# Nanobody design against a Sel1 repeat family protein

The target is a Sel1 repeat family protein from *Pseudidiomarina donghaiensis*.

Target sequence: MAEFYFQQAITNDDLASLKAYIEWLDYYVDTTHAKAFPYVLRAAKKNDPKSMGRMSDHYLKGIGTAVNYGAARDWAARAISAGLEDAENELVLALLMSTPPSSTHWYSYTQNTRGGKLYTASSANYGPMNLSGRRIQYVLNLTKYGSIQTQHYDDIIFPREYTNFVTAYKVDCSQRELQEIGYLLLNGDKLVYEALESGRWGWGKPDSTSTTSRLLQRICN

Starting nanobody, numbered sequentially along the chain: EVQLLESGGGLVQPGGSLRLSCAASGRTDIILAQGWFRQAPGKGREFVATIVVSNGLMYYGDSVKGRFTISRDNSKNTAYLQMNSLRAEDTAVYYCAALVSYSGKINRAKDYDYWGQGTQVTVSS

All complexes here are modeled, and the binding outcomes drawn from them are predictions, not measurements.

## CDR2 and CDR3 around target E180, W201 and D207

N55Y/L57M is predicted to render the binder far less potent at binding the target. In the starting design, binder N55 hydrogen bonds to target Y169, E180 and T212, while binder L57 rests against target L178, K205 and P206. The mutant has no reliable modeled pose. Tyrosine may be too bulky for the polar site, but its effect cannot be separated from methionine's. The starting design remains the incumbent, the best design so far.

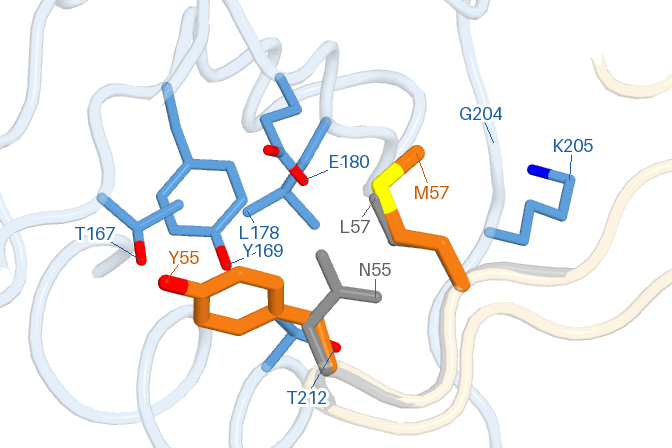
N55Y/L57M laid onto the earlier pose near target Y169, L178 and E180, with old side chains gray, new ones orange and target residues blue. Here and below, any dashes link polar atoms that lie close in one sampled model; the description keeps to bonds found in a majority of the models.

For mutant M58E/A109P, predicted binding is greatly diminished. Binder M58 pairs its backbone with that of target K205 and leans on D207, whereas binder A109 makes no lasting contact. The mutant cannot be placed with confidence. Glutamate may repel D207, or proline may distort CDR3. Neither is kept.

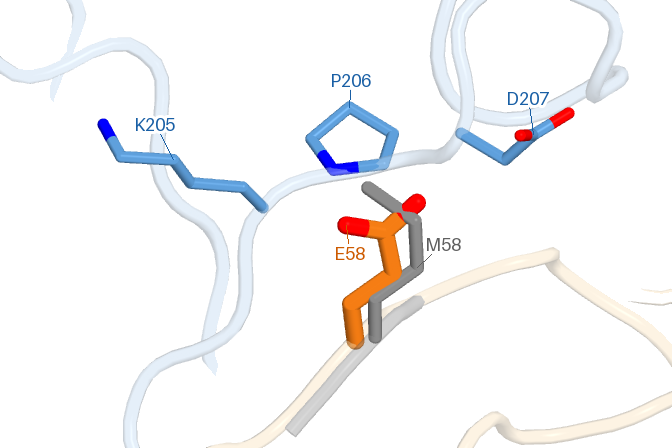
M58E beside target K205, P206 and D207.

The call for S101V/G104S is that predicted binding is about flat. Binder S101 only brushes target D154, and valine finds no steady partner. Binder G104's backbone hydrogen bond to target W201 gives way to a faint touch from serine, suggesting that this bond is dispensable. The incumbent stands.

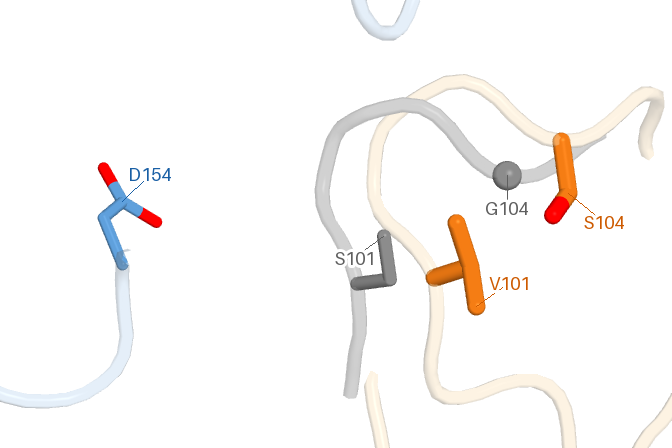
S101V/G104S with target D154.

What N55R/G104S produces in the model is weaker binding. Binder R55 forms a salt bridge with target E180 and keeps the backbone bond to T212, but loses the hydrogen bond to Y169. Binder S104 again only grazes target W201, and added packing by binder M58 and Y59 on target K205 and G202 does not compensate. Since G104S was tolerated alongside S101V, arginine is the likelier cause: this site seems to prefer a compact amide. Both mutations are dropped.

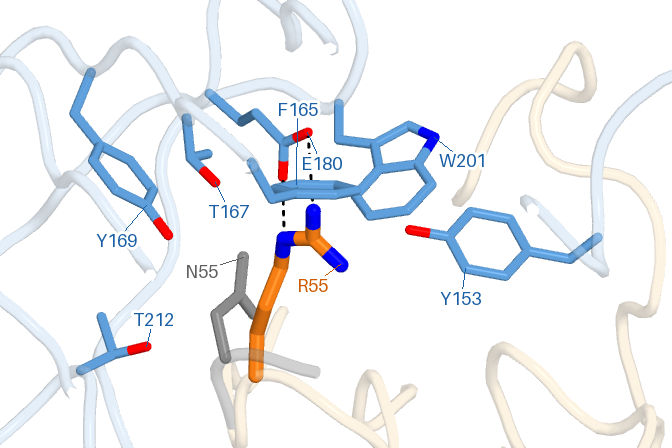
N55R among target Y169, E180 and T212.

D29F/Y102R is predicted to strengthen binding. In CDR1, binder position 29 trades a glancing contact with target H152 for one with Y153. Binder Y102 hydrogen bonds to target E180 and lies against Y183, A195, R200 and W201, while its replacement lies against Y183 and S198. Elsewhere, binder Y59 gains packing on target G202, and binder N55 loses its packing on target T212. These contacts do not readily explain the gain, though removing an acid and adding a base may suit a surface bearing D154 and E180. This mutant becomes the incumbent.

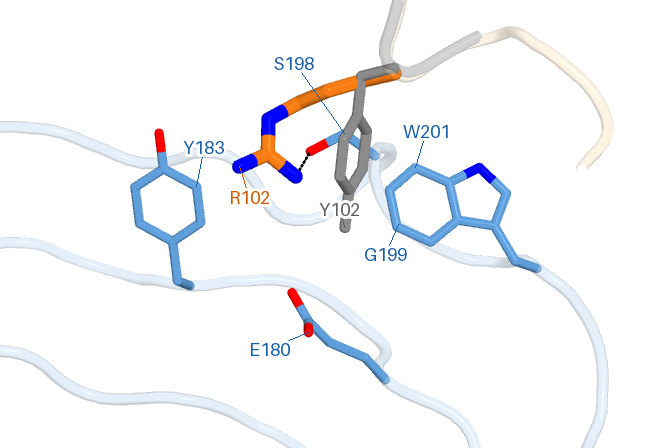
Y102R near target E180, Y183 and S198, with the old binder laid onto the new pose.

## CDR2 along target K205 to D207 and beside F165

G56R/L57W is expected to make the binder much less potent. Binder G56 makes a backbone-to-backbone hydrogen bond with target D207, and neighboring L57 sits against target L178 and P206. No dependable pose emerges for the mutant. Two large side chains plausibly prevent the close approach that backbone pairing needs, and both are discarded.

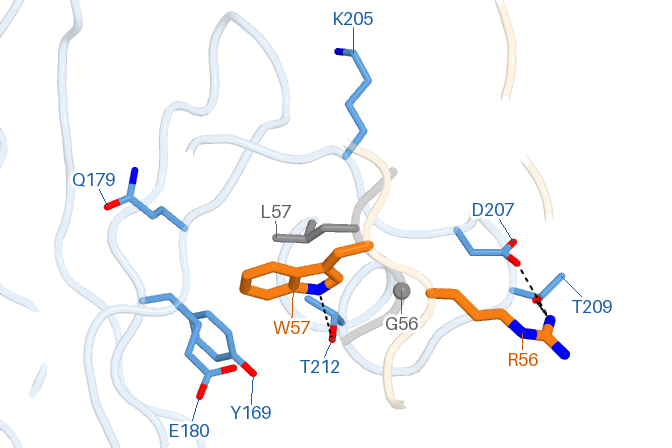
G56R/L57W near target Y169, E180, K205 and D207.

With mutant S54R/M58T, modeled binding is enhanced. Binder S54 hardly reaches target E180, but arginine forms a salt bridge with it and lies against Y153 and F165. A long cationic side chain is a natural match for an acid flanked by aromatic rings. Binder T58 retains methionine's backbone pairing with target K205 and its contact with D207, and adds a hydrogen bond to the K205 backbone. Either mutation could supply the gain, and both enter the incumbent.

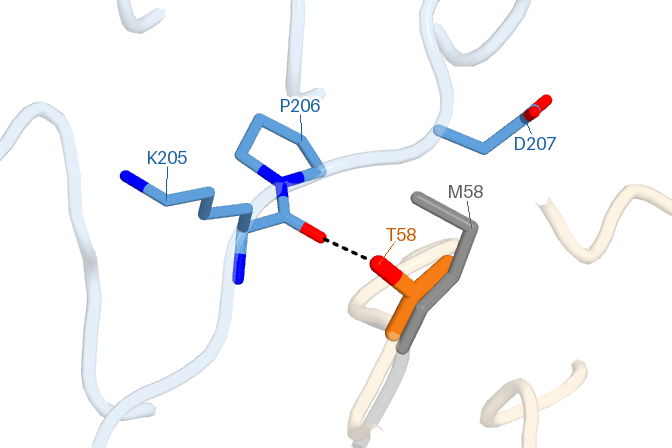
M58T beside target K205, P206 and D207.

For L57D/Y59Q, the computed call is that binding is sharply down. Binder L57 covers target L178 and P206, while binder Y59 lies against target W201, W203 and G204 and hydrogen bonds to the G202 backbone. The mutant's placement is uncertain, but an acid and an amide probably substitute poorly on these largely nonpolar surfaces. The incumbent is unchanged.

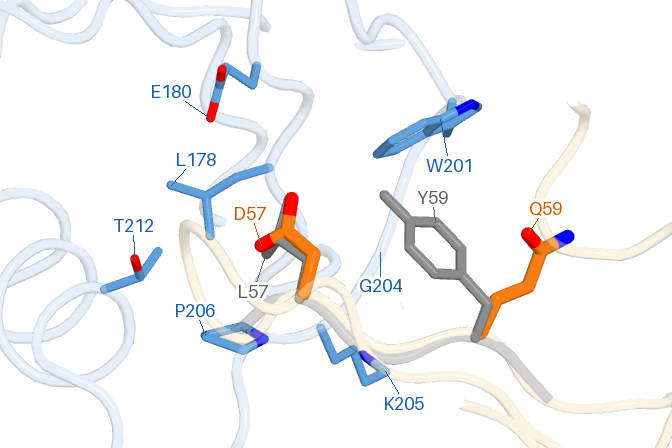
L57D/Y59Q laid onto the earlier pose near target L178, W201, G204 and P206.

L32K/T58Y produces much weaker predicted binding. Binder L32 skims target D154, and lysine likewise only skims Y153 and W201. Binder Y58 keeps the backbone pairing and spreads over target K205, P206 and D207, but lacks threonine's extra hydrogen bond. A small hydroxyl side chain may fit here better than a ring, although the lysine could share the blame. Neither is carried forward.

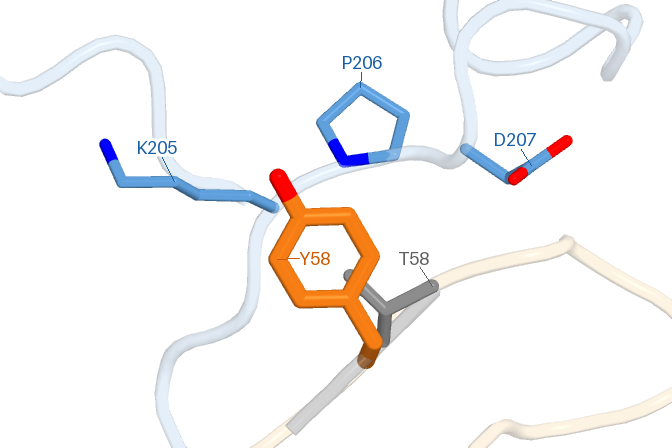
T58Y beside target K205, P206 and D207.

## The loops around target Y153, D154, L178 and W201

R54S/R102Y, which restores two starting residues, is predicted to weaken binding. Binder S54 gives up the salt bridge to target E180 and the packing on Y153 and F165, leaving a marginal contact with T211. In the incumbent's model, binder R102 now forms salt bridges with target D154 and E180. Tyrosine instead contacts Y153 and R200, with a backbone hydrogen bond to the latter. The loss is consistent with this acidic region favoring positive charge, and both arginines stay.

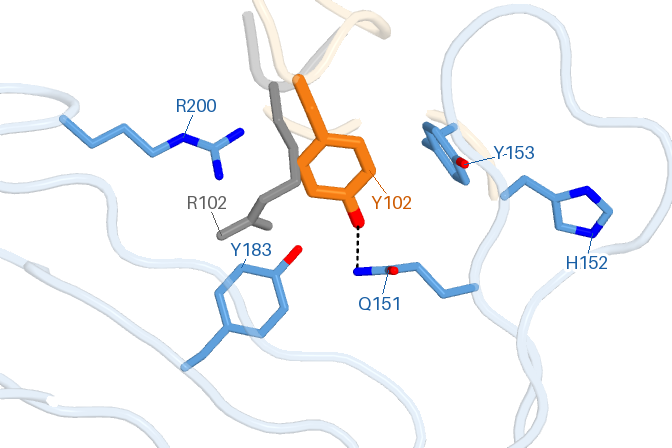
R102Y near target Y153, Y183 and R200, with the old binder laid onto the new pose.

R54H/T58D leaves the binder far less potent in the prediction, with no trustworthy pose. Histidine is shorter than binder R54 and mostly uncharged, so it is unlikely to preserve the salt bridge to target E180. Aspartate replaces binder T58's hydroxyl with an acid near target D207, echoing M58E. The incumbent holds.

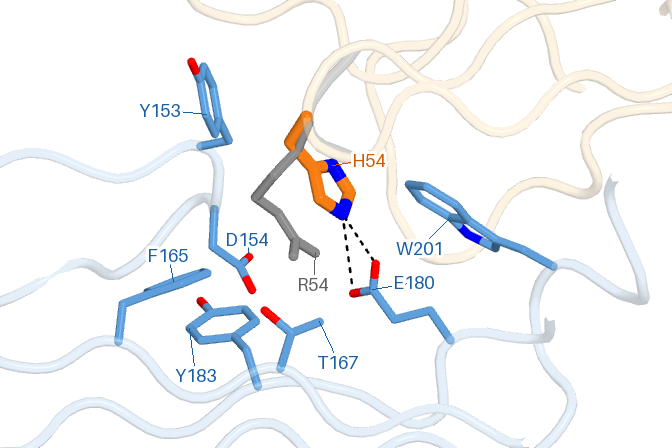
R54H among target Y153, F165 and E180.

In mutant L57R/I106F, computed binding is severely diminished. Binder L57 contacts target L178 and P206, and binder I106 contacts target W201. The mutant's contacts cannot be assigned with confidence. Charge may be unwelcome at the leucine site, or phenylalanine may crowd the tryptophan. Both are set aside.

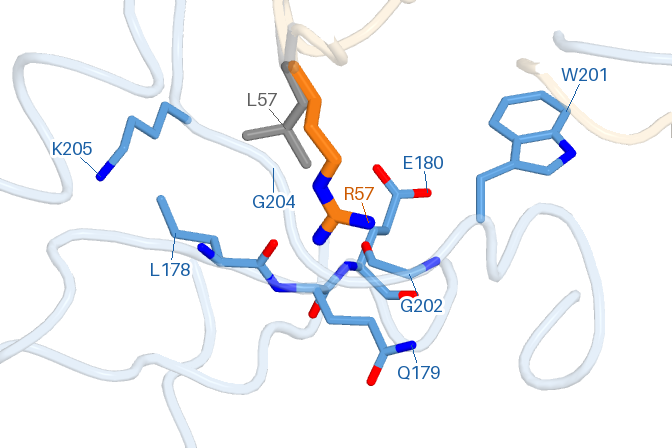
L57R laid onto the earlier pose near target L178, E180 and K205.

The call for L32K/R102K is roughly level predicted binding. Binder K32 turns leucine's faint touch on target D154 into a salt bridge and hydrogen bonds to the Y153 backbone. Binder K102 loses arginine's salt bridges but still touches target D154 and makes a backbone hydrogen bond to R200. Gains and losses may cancel. Tolerance of K32 here also points toward T58Y as the main liability in L32K/T58Y. The incumbent is retained.

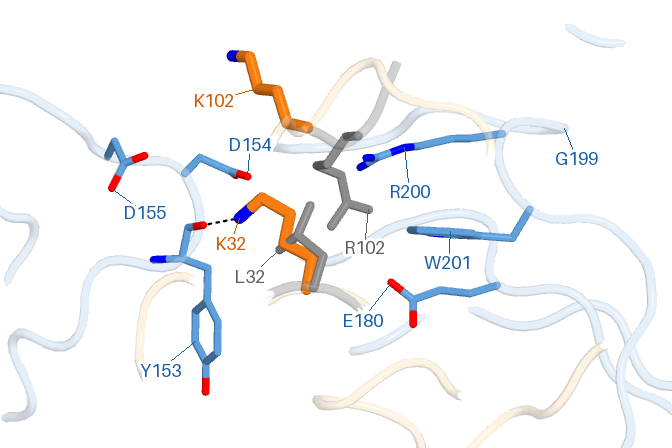
L32K/R102K with target Y153, D154, E180 and R200.

What L32I/D113N yields is tighter predicted binding. Where binder L32 only skims target D154, isoleucine settles against W201, perhaps because its different branching presents nonpolar surface to the ring. Binder position 113 has no steady target contact before or after, although removing its negative charge could also help. This mutant becomes the incumbent.

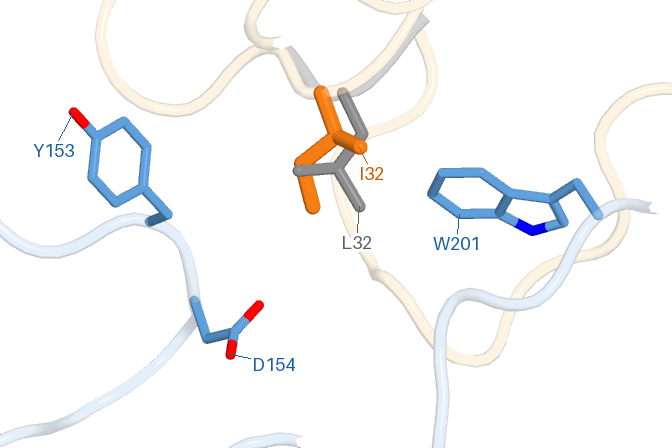
L32I with target Y153, D154 and W201.

R54K/L57F is predicted to weaken binding greatly, and the mutant has no convincing pose. Lysine keeps binder R54's charge but lacks the flat guanidinium group that may suit target Y153, F165 and E180. Phenylalanine remains nonpolar but may be too broad for binder L57's place against target L178 and P206. Neither is adopted.

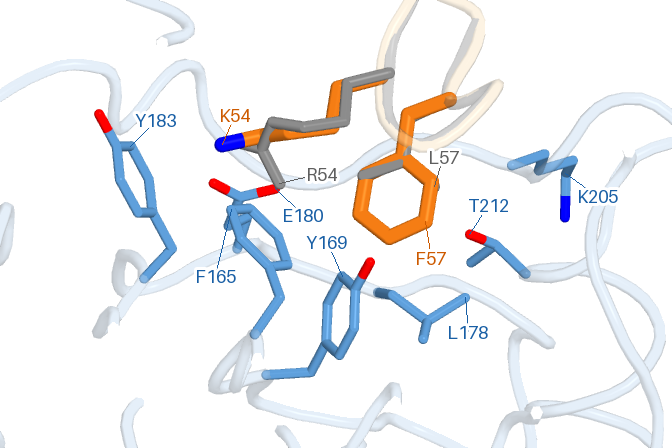
R54K/L57F laid onto the earlier pose near target F165, L178 and E180.

## The whole interface

The best design carries D29F/L32I/S54R/M58T/Y102R/D113N. It is predicted to bind far better than the starting nanobody, and its interface is modeled with confidence.

Final sequence: EVQLLESGGGLVQPGGSLRLSCAASGRTFIIIAQGWFRQAPGKGREFVATIVVRNGLTYYGDSVKGRFTISRDNSKNTAYLQMNSLRAEDTAVYYCAALVSRSGKINRAKDYNYWGQGTQVTVSS

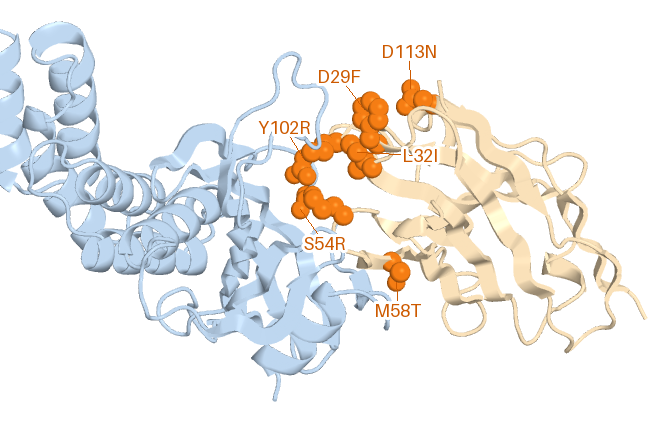
The final complex, with the target pale blue, the binder pale orange and side chains that differ from the start as orange spheres.

The predictions favor a CDR2 whose backbone pairs with target D207 and K205 through binder G56 and a small hydroxyl residue, T58. They also favor binder R54 against target E180 and its aromatic neighbors, a compact amide at binder position 55, and leucine at 57. Binder I32, V52, Y59 and I106 supply nonpolar surface around target W201, and a positive side chain, here binder R102, appears to suit target D154.

The predictions disfavor acids or a bulky ring at binder position 58, large residues at 55 and 56, and giving up R54. Every mutant that replaces L57 loses a reliable pose, even when the replacement is nonpolar. Because all mutations come in pairs, these preferences for single positions remain inferences.